Researcher: The target is large ribosomal subunit protein bL12c from Characeae: MEEKEQVDLNQLLNAIKSLTLQEIKIFTDKLQDELGISSDNLYSSRGILTESTSHNKEVEEIDEKTEFDIILEEVPSSSRITVIKVIRSITNSGLKEAKEFIEALPKTVKEGISKEEAESVKAQLEESGAKVTLR

The starting minibinder is: QSAIERIEKAIIELYEEVLDLVDDEDEELVEIIEPLENLYDIVLEVKKTGSKALLAIAASLLRPLQKKAKKVIKRKKRSQ

Modelled complex:
Amino acid sequence: MEEKEQVDLNQLLNAIKSLTLQEIKIFTDKLQDELGISSDNLYSSRGILTESTSHNKEVEEIDEKTEFDIILEEVPSSSRITVIKVIRSITNSGLKEAKEFIEALPKTVKEGISKEEAESVKAQLEESGAKVTLR
Amino acid sequence: QSAIERIEKAIIELYEEVLDLVDDEDEELVEIIEPLENLYDIVLEVKKTGSKALLAIAASLLRPLQKKAKKVIKRKKRSQ
Repeated sequence: MEEKEQVDLNQLLNAIKSLTLQEIKIFTDKLQDELGISSDNLYSSRGILTESTSHNKEVEEIDEKTEFDIILEEVPSSSRITVIKVIRSITNSGLKEAKEFIEALPKTVKEGISKEEAESVKAQLEESGAKVTLR
Repeated sequence: QSAIERIEKAIIELYEEVLDLVDDEDEELVEIIEPLENLYDIVLEVKKTGSKALLAIAASLLRPLQKKAKKVIKRKKRSQ
């Protein structure tokens, strides 16, 4: 069989074809993990390695700015696919809404969110290749 | 290499075509978009690492998606 000469590819293809969309994402995330980015814990399904256990909980006394807006400024065409994926995840919007969103930039992604959430969202969007401003 | 660039272009072209037709109520088009997005992430990784194994995986995943997407796209264009 022609595909048998590509043994690793055939076995991987069959396994991947029987996987759900979420399992394909897990495979992609494992590849990203080699880059030393520990954003997802999908590598060990239940046994998660937690180096940083708990963060500071001083949020209740923050008196400066407590609500932030995330402005998506610009999406390069090479990052369009990745940014739409992130936008849908962050906003729980439909695909049509996400497409229209990135075509009408600059536009507010989220508003009135905490500093911690805003920085997390900003980091995700910047990692996808978008230009993002916190306000 | 040139193979990864052809795969990348095919993914982008298909993604844009699906986006032009997408409707929030159209589960079939949404079902095609998510795998395309994941596949594009694999392509980006291939461009960074040069992995032949990932390239082959990307190529293998692309063809079924193209076939499924083209059938859905053709049907949607006819029926609106």

Modeller: All structures and binding effects here are predicted by computer, not measured experimentally.

Researcher: The first mutant combines N38L, E45V and A56V. None of these binder residues has a steady target contact. What happens?

Modeller: The modelled interaction is about as strong as before, so the parent stays. The pose shifts, but the new hydrophobic side chains find no lasting partners.

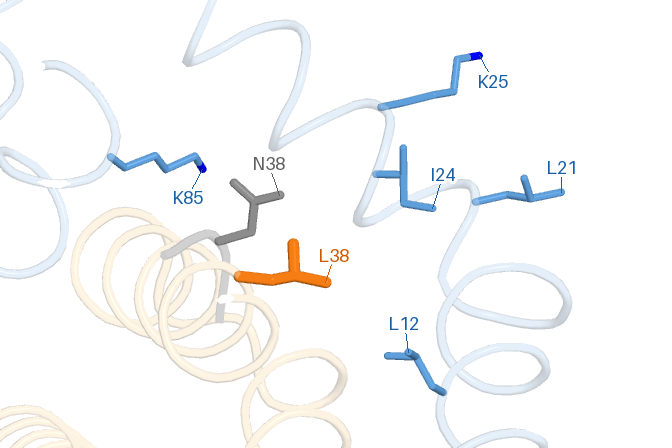
N38L near target Ile24 and Lys25, with the old side chain gray, the new one orange and target residues blue. Here and below, any dashes link polar atoms that lie close in one sampled model; a bond that most other predictions lack is treated as absent in the text.

Researcher: What about Y15I with V30W? Binder Tyr15 rests against target Ile81 and Ile84, and Val30 against target Leu95.

Modeller: This is inferior by the score, and no reliable pose emerges. Losing the aromatic ring or crowding Leu95 could be responsible.

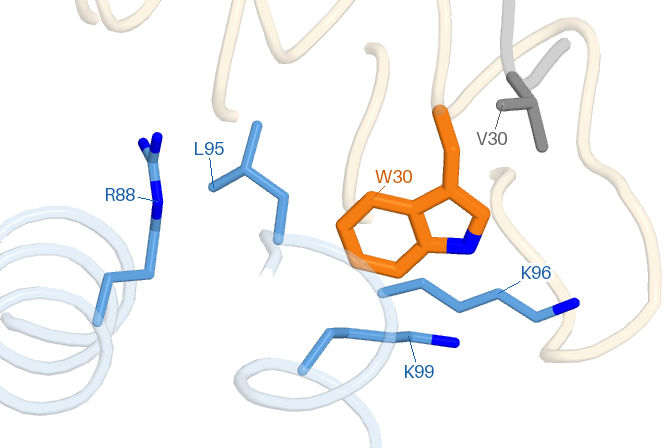
V30W with target Arg88, Leu95, Lys96 and Lys99.

Researcher: Next are E37W and A56F. Binder Glu37 touches target Ile81 and Lys85 and forms a salt bridge with Arg88; Ala56 has no partner.

Modeller: They are predicted to diminish binding, and the binder's placement becomes uncertain. Tryptophan cannot form that salt bridge, a plausible cause, though A56F may contribute.

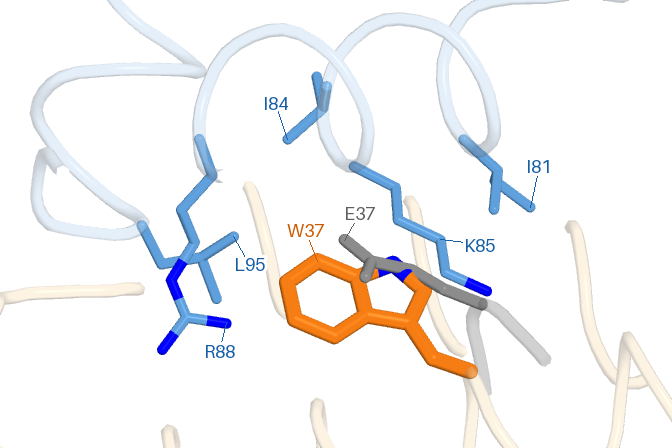
E37W with target Ile81, Lys85 and Arg88.

Researcher: And L19I with D41L? Binder Leu19 contacts target Leu95 and Lys99, while Asp41 pairs with the charge of target Lys85.

Modeller: Predicted binding hardly changes. Ile19 keeps both partners, and Leu41 lies against Lys85, perhaps offsetting the lost salt bridge with nonpolar contact.

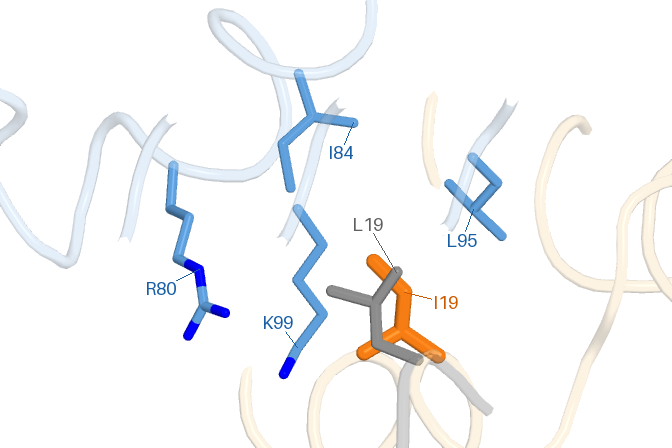
L19I with target Leu95 and Lys99.

Researcher: How do I12D and Y15F fare? Binder Ile12 grazes target Ile81, and Tyr15 covers Ile81 and Ile84.

Modeller: The modelled interaction gets weaker, with no trustworthy pose. A charge beside this hydrophobic patch may be costly, or the tyrosine hydroxyl may matter.

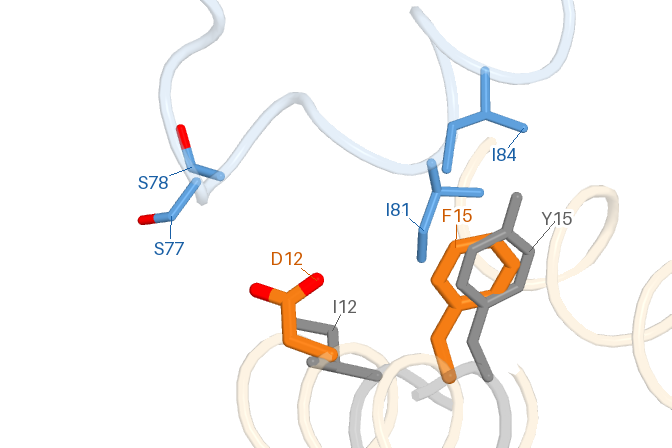
Y15F and I12D with target Ile81 and Ile84.

Researcher: Consider D24E and A56L. Binder Asp24 sits near the like charge of target Glu97, and Ala56 has no steady contact.

Modeller: The score is essentially level, so the starting design remains the parent. The pose shifts and that charge pairing disappears, but neither new residue engages the target.

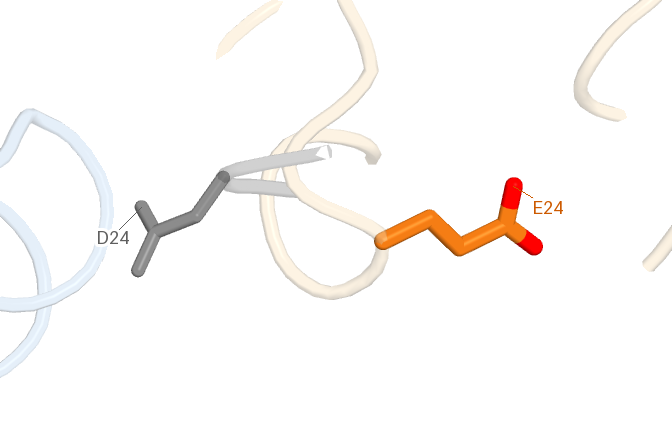
D24E, with the old binder laid onto the new pose and no target residue close enough to draw.

Researcher: Now E31L, E45H and P64N, at binder positions without steady target contacts.

Modeller: The modelled interaction gets stronger, and this becomes the parent. Binder Leu31 meets target Leu21 and Gln22, and His45 meets target Leu35 and Ile37. Binder Asn64 touches target Ile24 and hydrogen-bonds to the backbone of Ile16, Lys17 and Leu19, using an amide that proline lacks. Together they appear to recruit a second target surface.

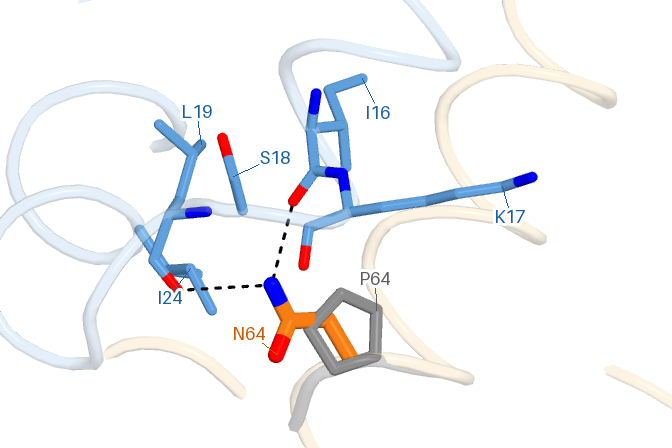
P64N with target Ile16, Lys17, Leu19 and Ile24, the old binder laid onto the new pose.

Researcher: What of D41R and K68E? Binder Asp41 bonds to target Gln32 and Lys85. Lys68 hydrogen-bonds to target Leu19's backbone and touches Thr20 and Leu21.

Modeller: Predicted binding holds steady, and the parent stays. Arg41 loses the salt bridge, keeps Gln32 and reaches target Ile37 and Ser39, while Glu68 retains only Leu21. Gains and losses may cancel.

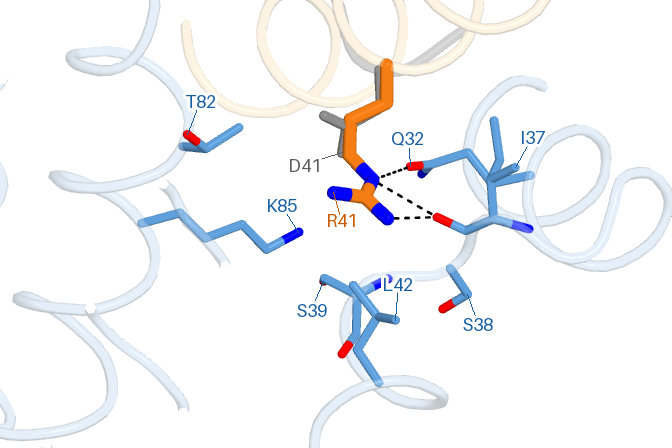
D41R with target Gln32, Ile37, Ser39 and Lys85.

Researcher: Then E34R with E37A. Both binder glutamates form salt bridges with target Arg88; Glu34 also touches Lys25, and Glu37 touches Ile81 and Lys85.

Modeller: The mutant is far inferior by the score and has no dependable pose. Removing two acids and adding a positive charge probably clashes with this basic patch.

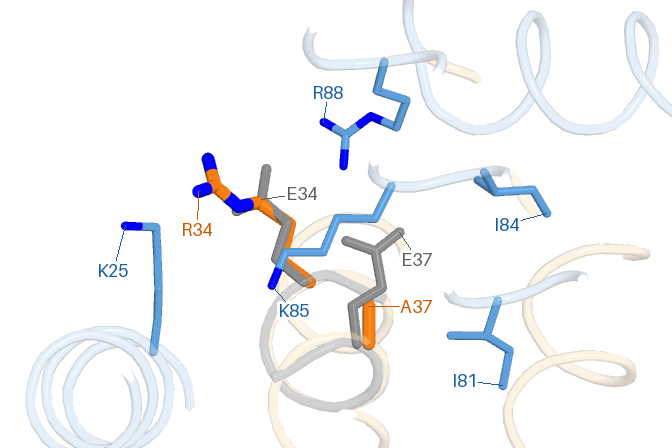
E37A and E34R with target Lys25, Lys85 and Arg88.

Researcher: What about Y15N with V30W? Binder Tyr15 lies on target Ile81 and Ile84; Val30 only brushes target Arg88 and Leu95.

Modeller: The pair is predicted to diminish binding. Trp30 contacts both neighbours more fully, but Asn15 loses Ile84. Every Tyr15 replacement has fared worse, suggesting tyrosine suits this patch, although each came with another mutation.

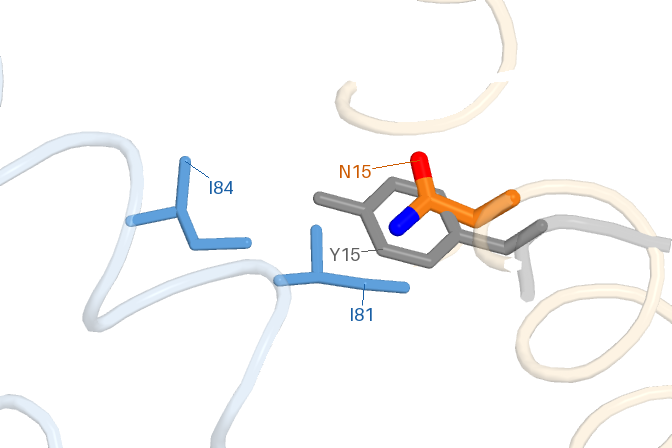
Y15N with target Ile81 and Ile84.

Researcher: Next come L19M and P35M. Binder Leu19 touches target Leu95 and Lys99, and Pro35 touches target Ile24 and Lys25.

Modeller: This mutant is superior by the score and takes over as parent. Both methionines keep those partners. Elsewhere, binder Leu61 gains target Ile24, while Asp20 loses its salt bridge to target Lys99. Flexible side chains may fit better, and removing proline may steady the binder's second helix.

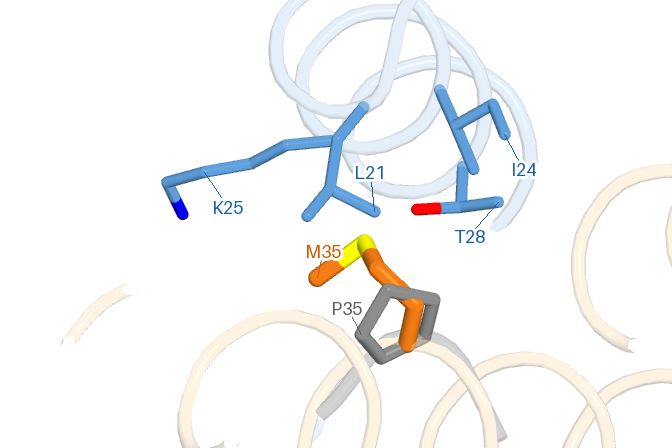
P35M with target Leu21, Ile24, Lys25 and Thr28.

Researcher: And E16D with V22I? Binder Glu16 forms a salt bridge with target Arg80, and Val22, in a loop, contacts target Leu95 and Lys96.

Modeller: They are predicted to boost binding, so both carry forward. Each keeps its partners, and binder Glu34 trades target Arg88 for Lys25. The contacts don't clearly explain the gain.

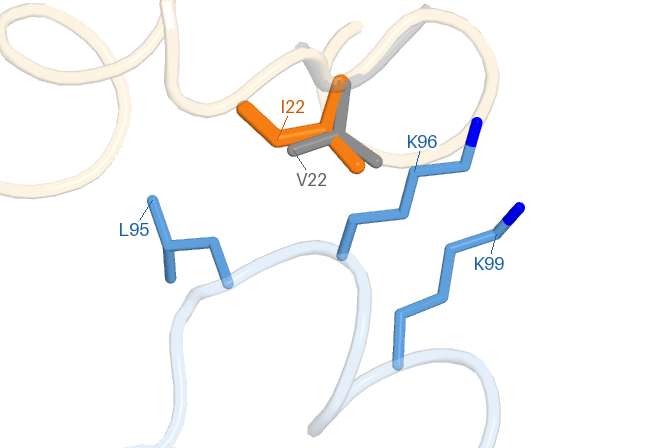
V22I with target Leu95, Lys96 and Lys99.

Researcher: Take E37H, L54V and N64D. Binder Glu37 engages target Ile81, Lys85 and Arg88; Leu54 touches target Leu31 and Leu35; Asn64 bonds to the backbone of target Ile16, Lys17 and Leu19.

Modeller: The modelled interaction weakens, and the parent stays. His37 keeps only Lys85, Val54 only Leu35, and Asp64 makes just glancing contact. Aspartate lacks asparagine's hydrogen-bond donor, but any of these losses could matter.

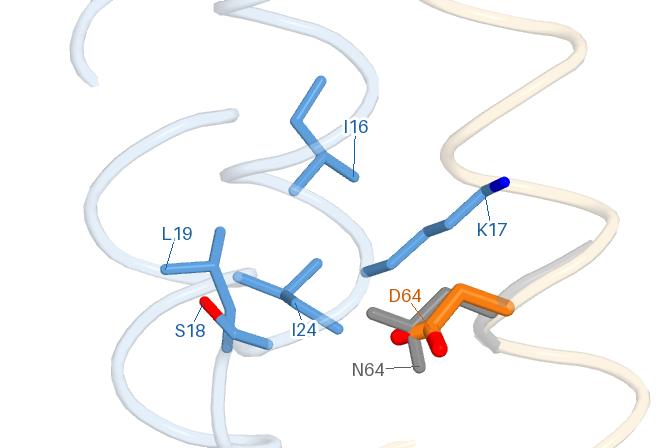
N64D with target Ile16, Lys17, Leu19 and Ile24.

Researcher: What do L31F and I42R do? Binder Leu31 meets target Leu21, Gln22 and Lys25, and Ile42 meets target Thr28 and Leu31.

Modeller: The score barely moves, and neither is kept. Both new residues lose steady target contact, and why that costs so little is unclear.

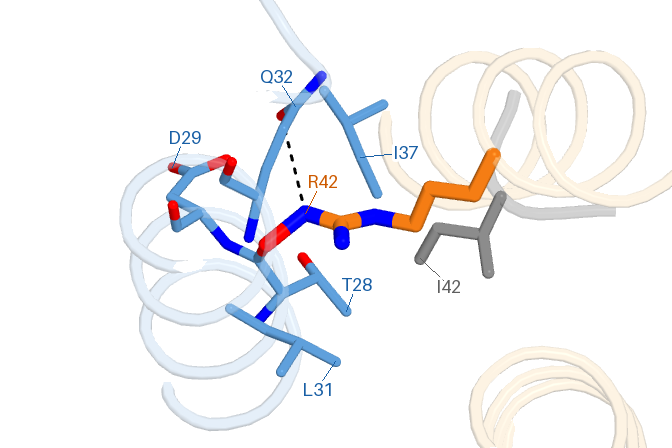
I42R with target Thr28, Leu31 and Gln32.

Researcher: Now D24W and L65F. Binder Asp24 touches target Gly94 and Leu95 and hydrogen-bonds to the backbone of Leu95 and Lys96. Leu65 skims target Leu21.

Modeller: Predicted binding gets much weaker. Trp24 touches Leu95, Lys96 and Lys99 without those hydrogen bonds, and Phe65 contacts target Leu21 and Ile24. Binder Met19 and Ile22 both lose Leu95, so the bulky tryptophan may disrupt the loop's fit.

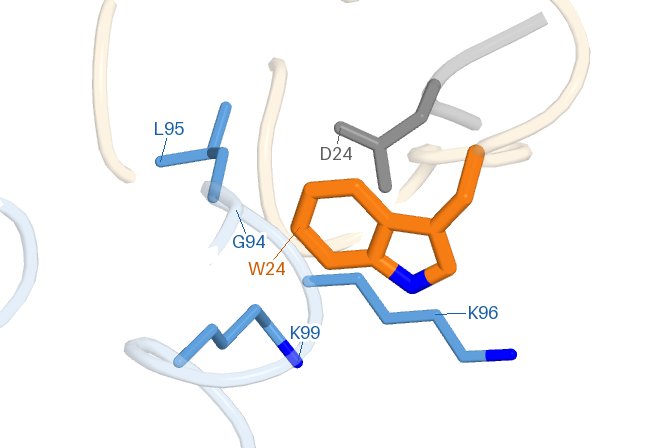
D24W with target Gly94, Leu95, Lys96 and Lys99.

Researcher: How about M35V and S60A? Binder Met35 touches target Leu21, Ile24 and Lys25. Ser60 contacts target Ile16 and hydrogen-bonds to Leu13's backbone.

Modeller: The modelled interaction strengthens, giving a new parent. Val35 keeps Ile24 and Lys25, Ala60 keeps Ile16 without the hydrogen bond, and binder Ile42 gains target Gln32. Compact nonpolar residues may let the helices settle more comfortably.

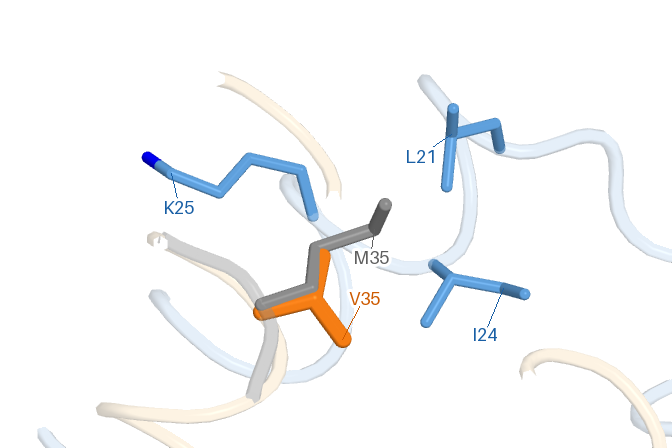
M35V with target Leu21, Ile24 and Lys25.

Researcher: And M19F with K68Y? Binder Met19 contacts target Leu95 and Lys99; Lys68 bonds to target Leu19's backbone and touches Thr20 and Leu21.

Modeller: The result is inferior by the score. Both rings keep the old contacts, with Phe19 adding target Ile84 and Tyr68 adding target Ile24, while binder Ile42 loses target Thr28. The contacts leave the decline largely unexplained.

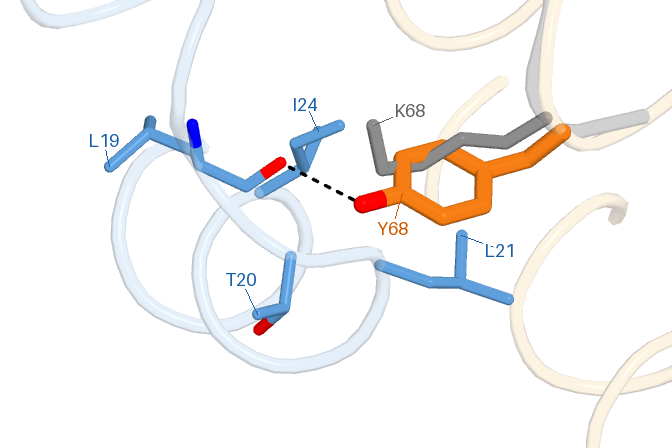
K68Y with target Leu19, Thr20, Leu21 and Ile24.

Researcher: Which design is best overall?

Modeller: The parent carrying E16D, L19M, V22I, E31L, P35V, E45H, S60A and P64N. It is far superior to the start by the score, with a confidently predicted interface: QSAIERIEKAIIELYDEVMDLIDDEDEELVLIIEVLENLYDIVLHVKKTGSKALLAIAAALLRNLQKKAKKVIKRKKRSQ

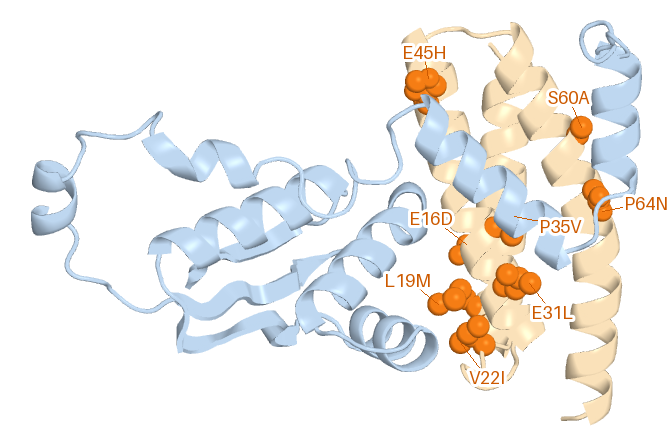
The final complex, with the target pale blue, the binder pale orange and side chains that differ from the start as orange spheres.

Researcher: What does this target want from a binder?

Modeller: The predictions favor covering two surfaces. On one, binder Tyr15 lies over target Ile81 and Ile84, while aliphatic residues at binder positions 19, 22, 30 and 33 surround target Leu95. Binder Asp24 bonds to the nearby target backbone, and acidic Glu37 faces target Arg88. Binder Asp41 pairs with target Lys85, though replacements there appear tolerated.

On the other, they favor modest nonpolar side chains at binder positions 35, 54, 60 and 61 against the target stretch from Ile16 to Leu35. Binder Leu31 and His45 extend that contact, and Asn64 and Lys68 donate hydrogen bonds to the target backbone.

They disfavor replacing binder Tyr15 or Glu37, an acid at 64, and added aromatic bulk at 24 or at 19 and 68 together. Those mutations all came in combinations, so individual blame remains an inference.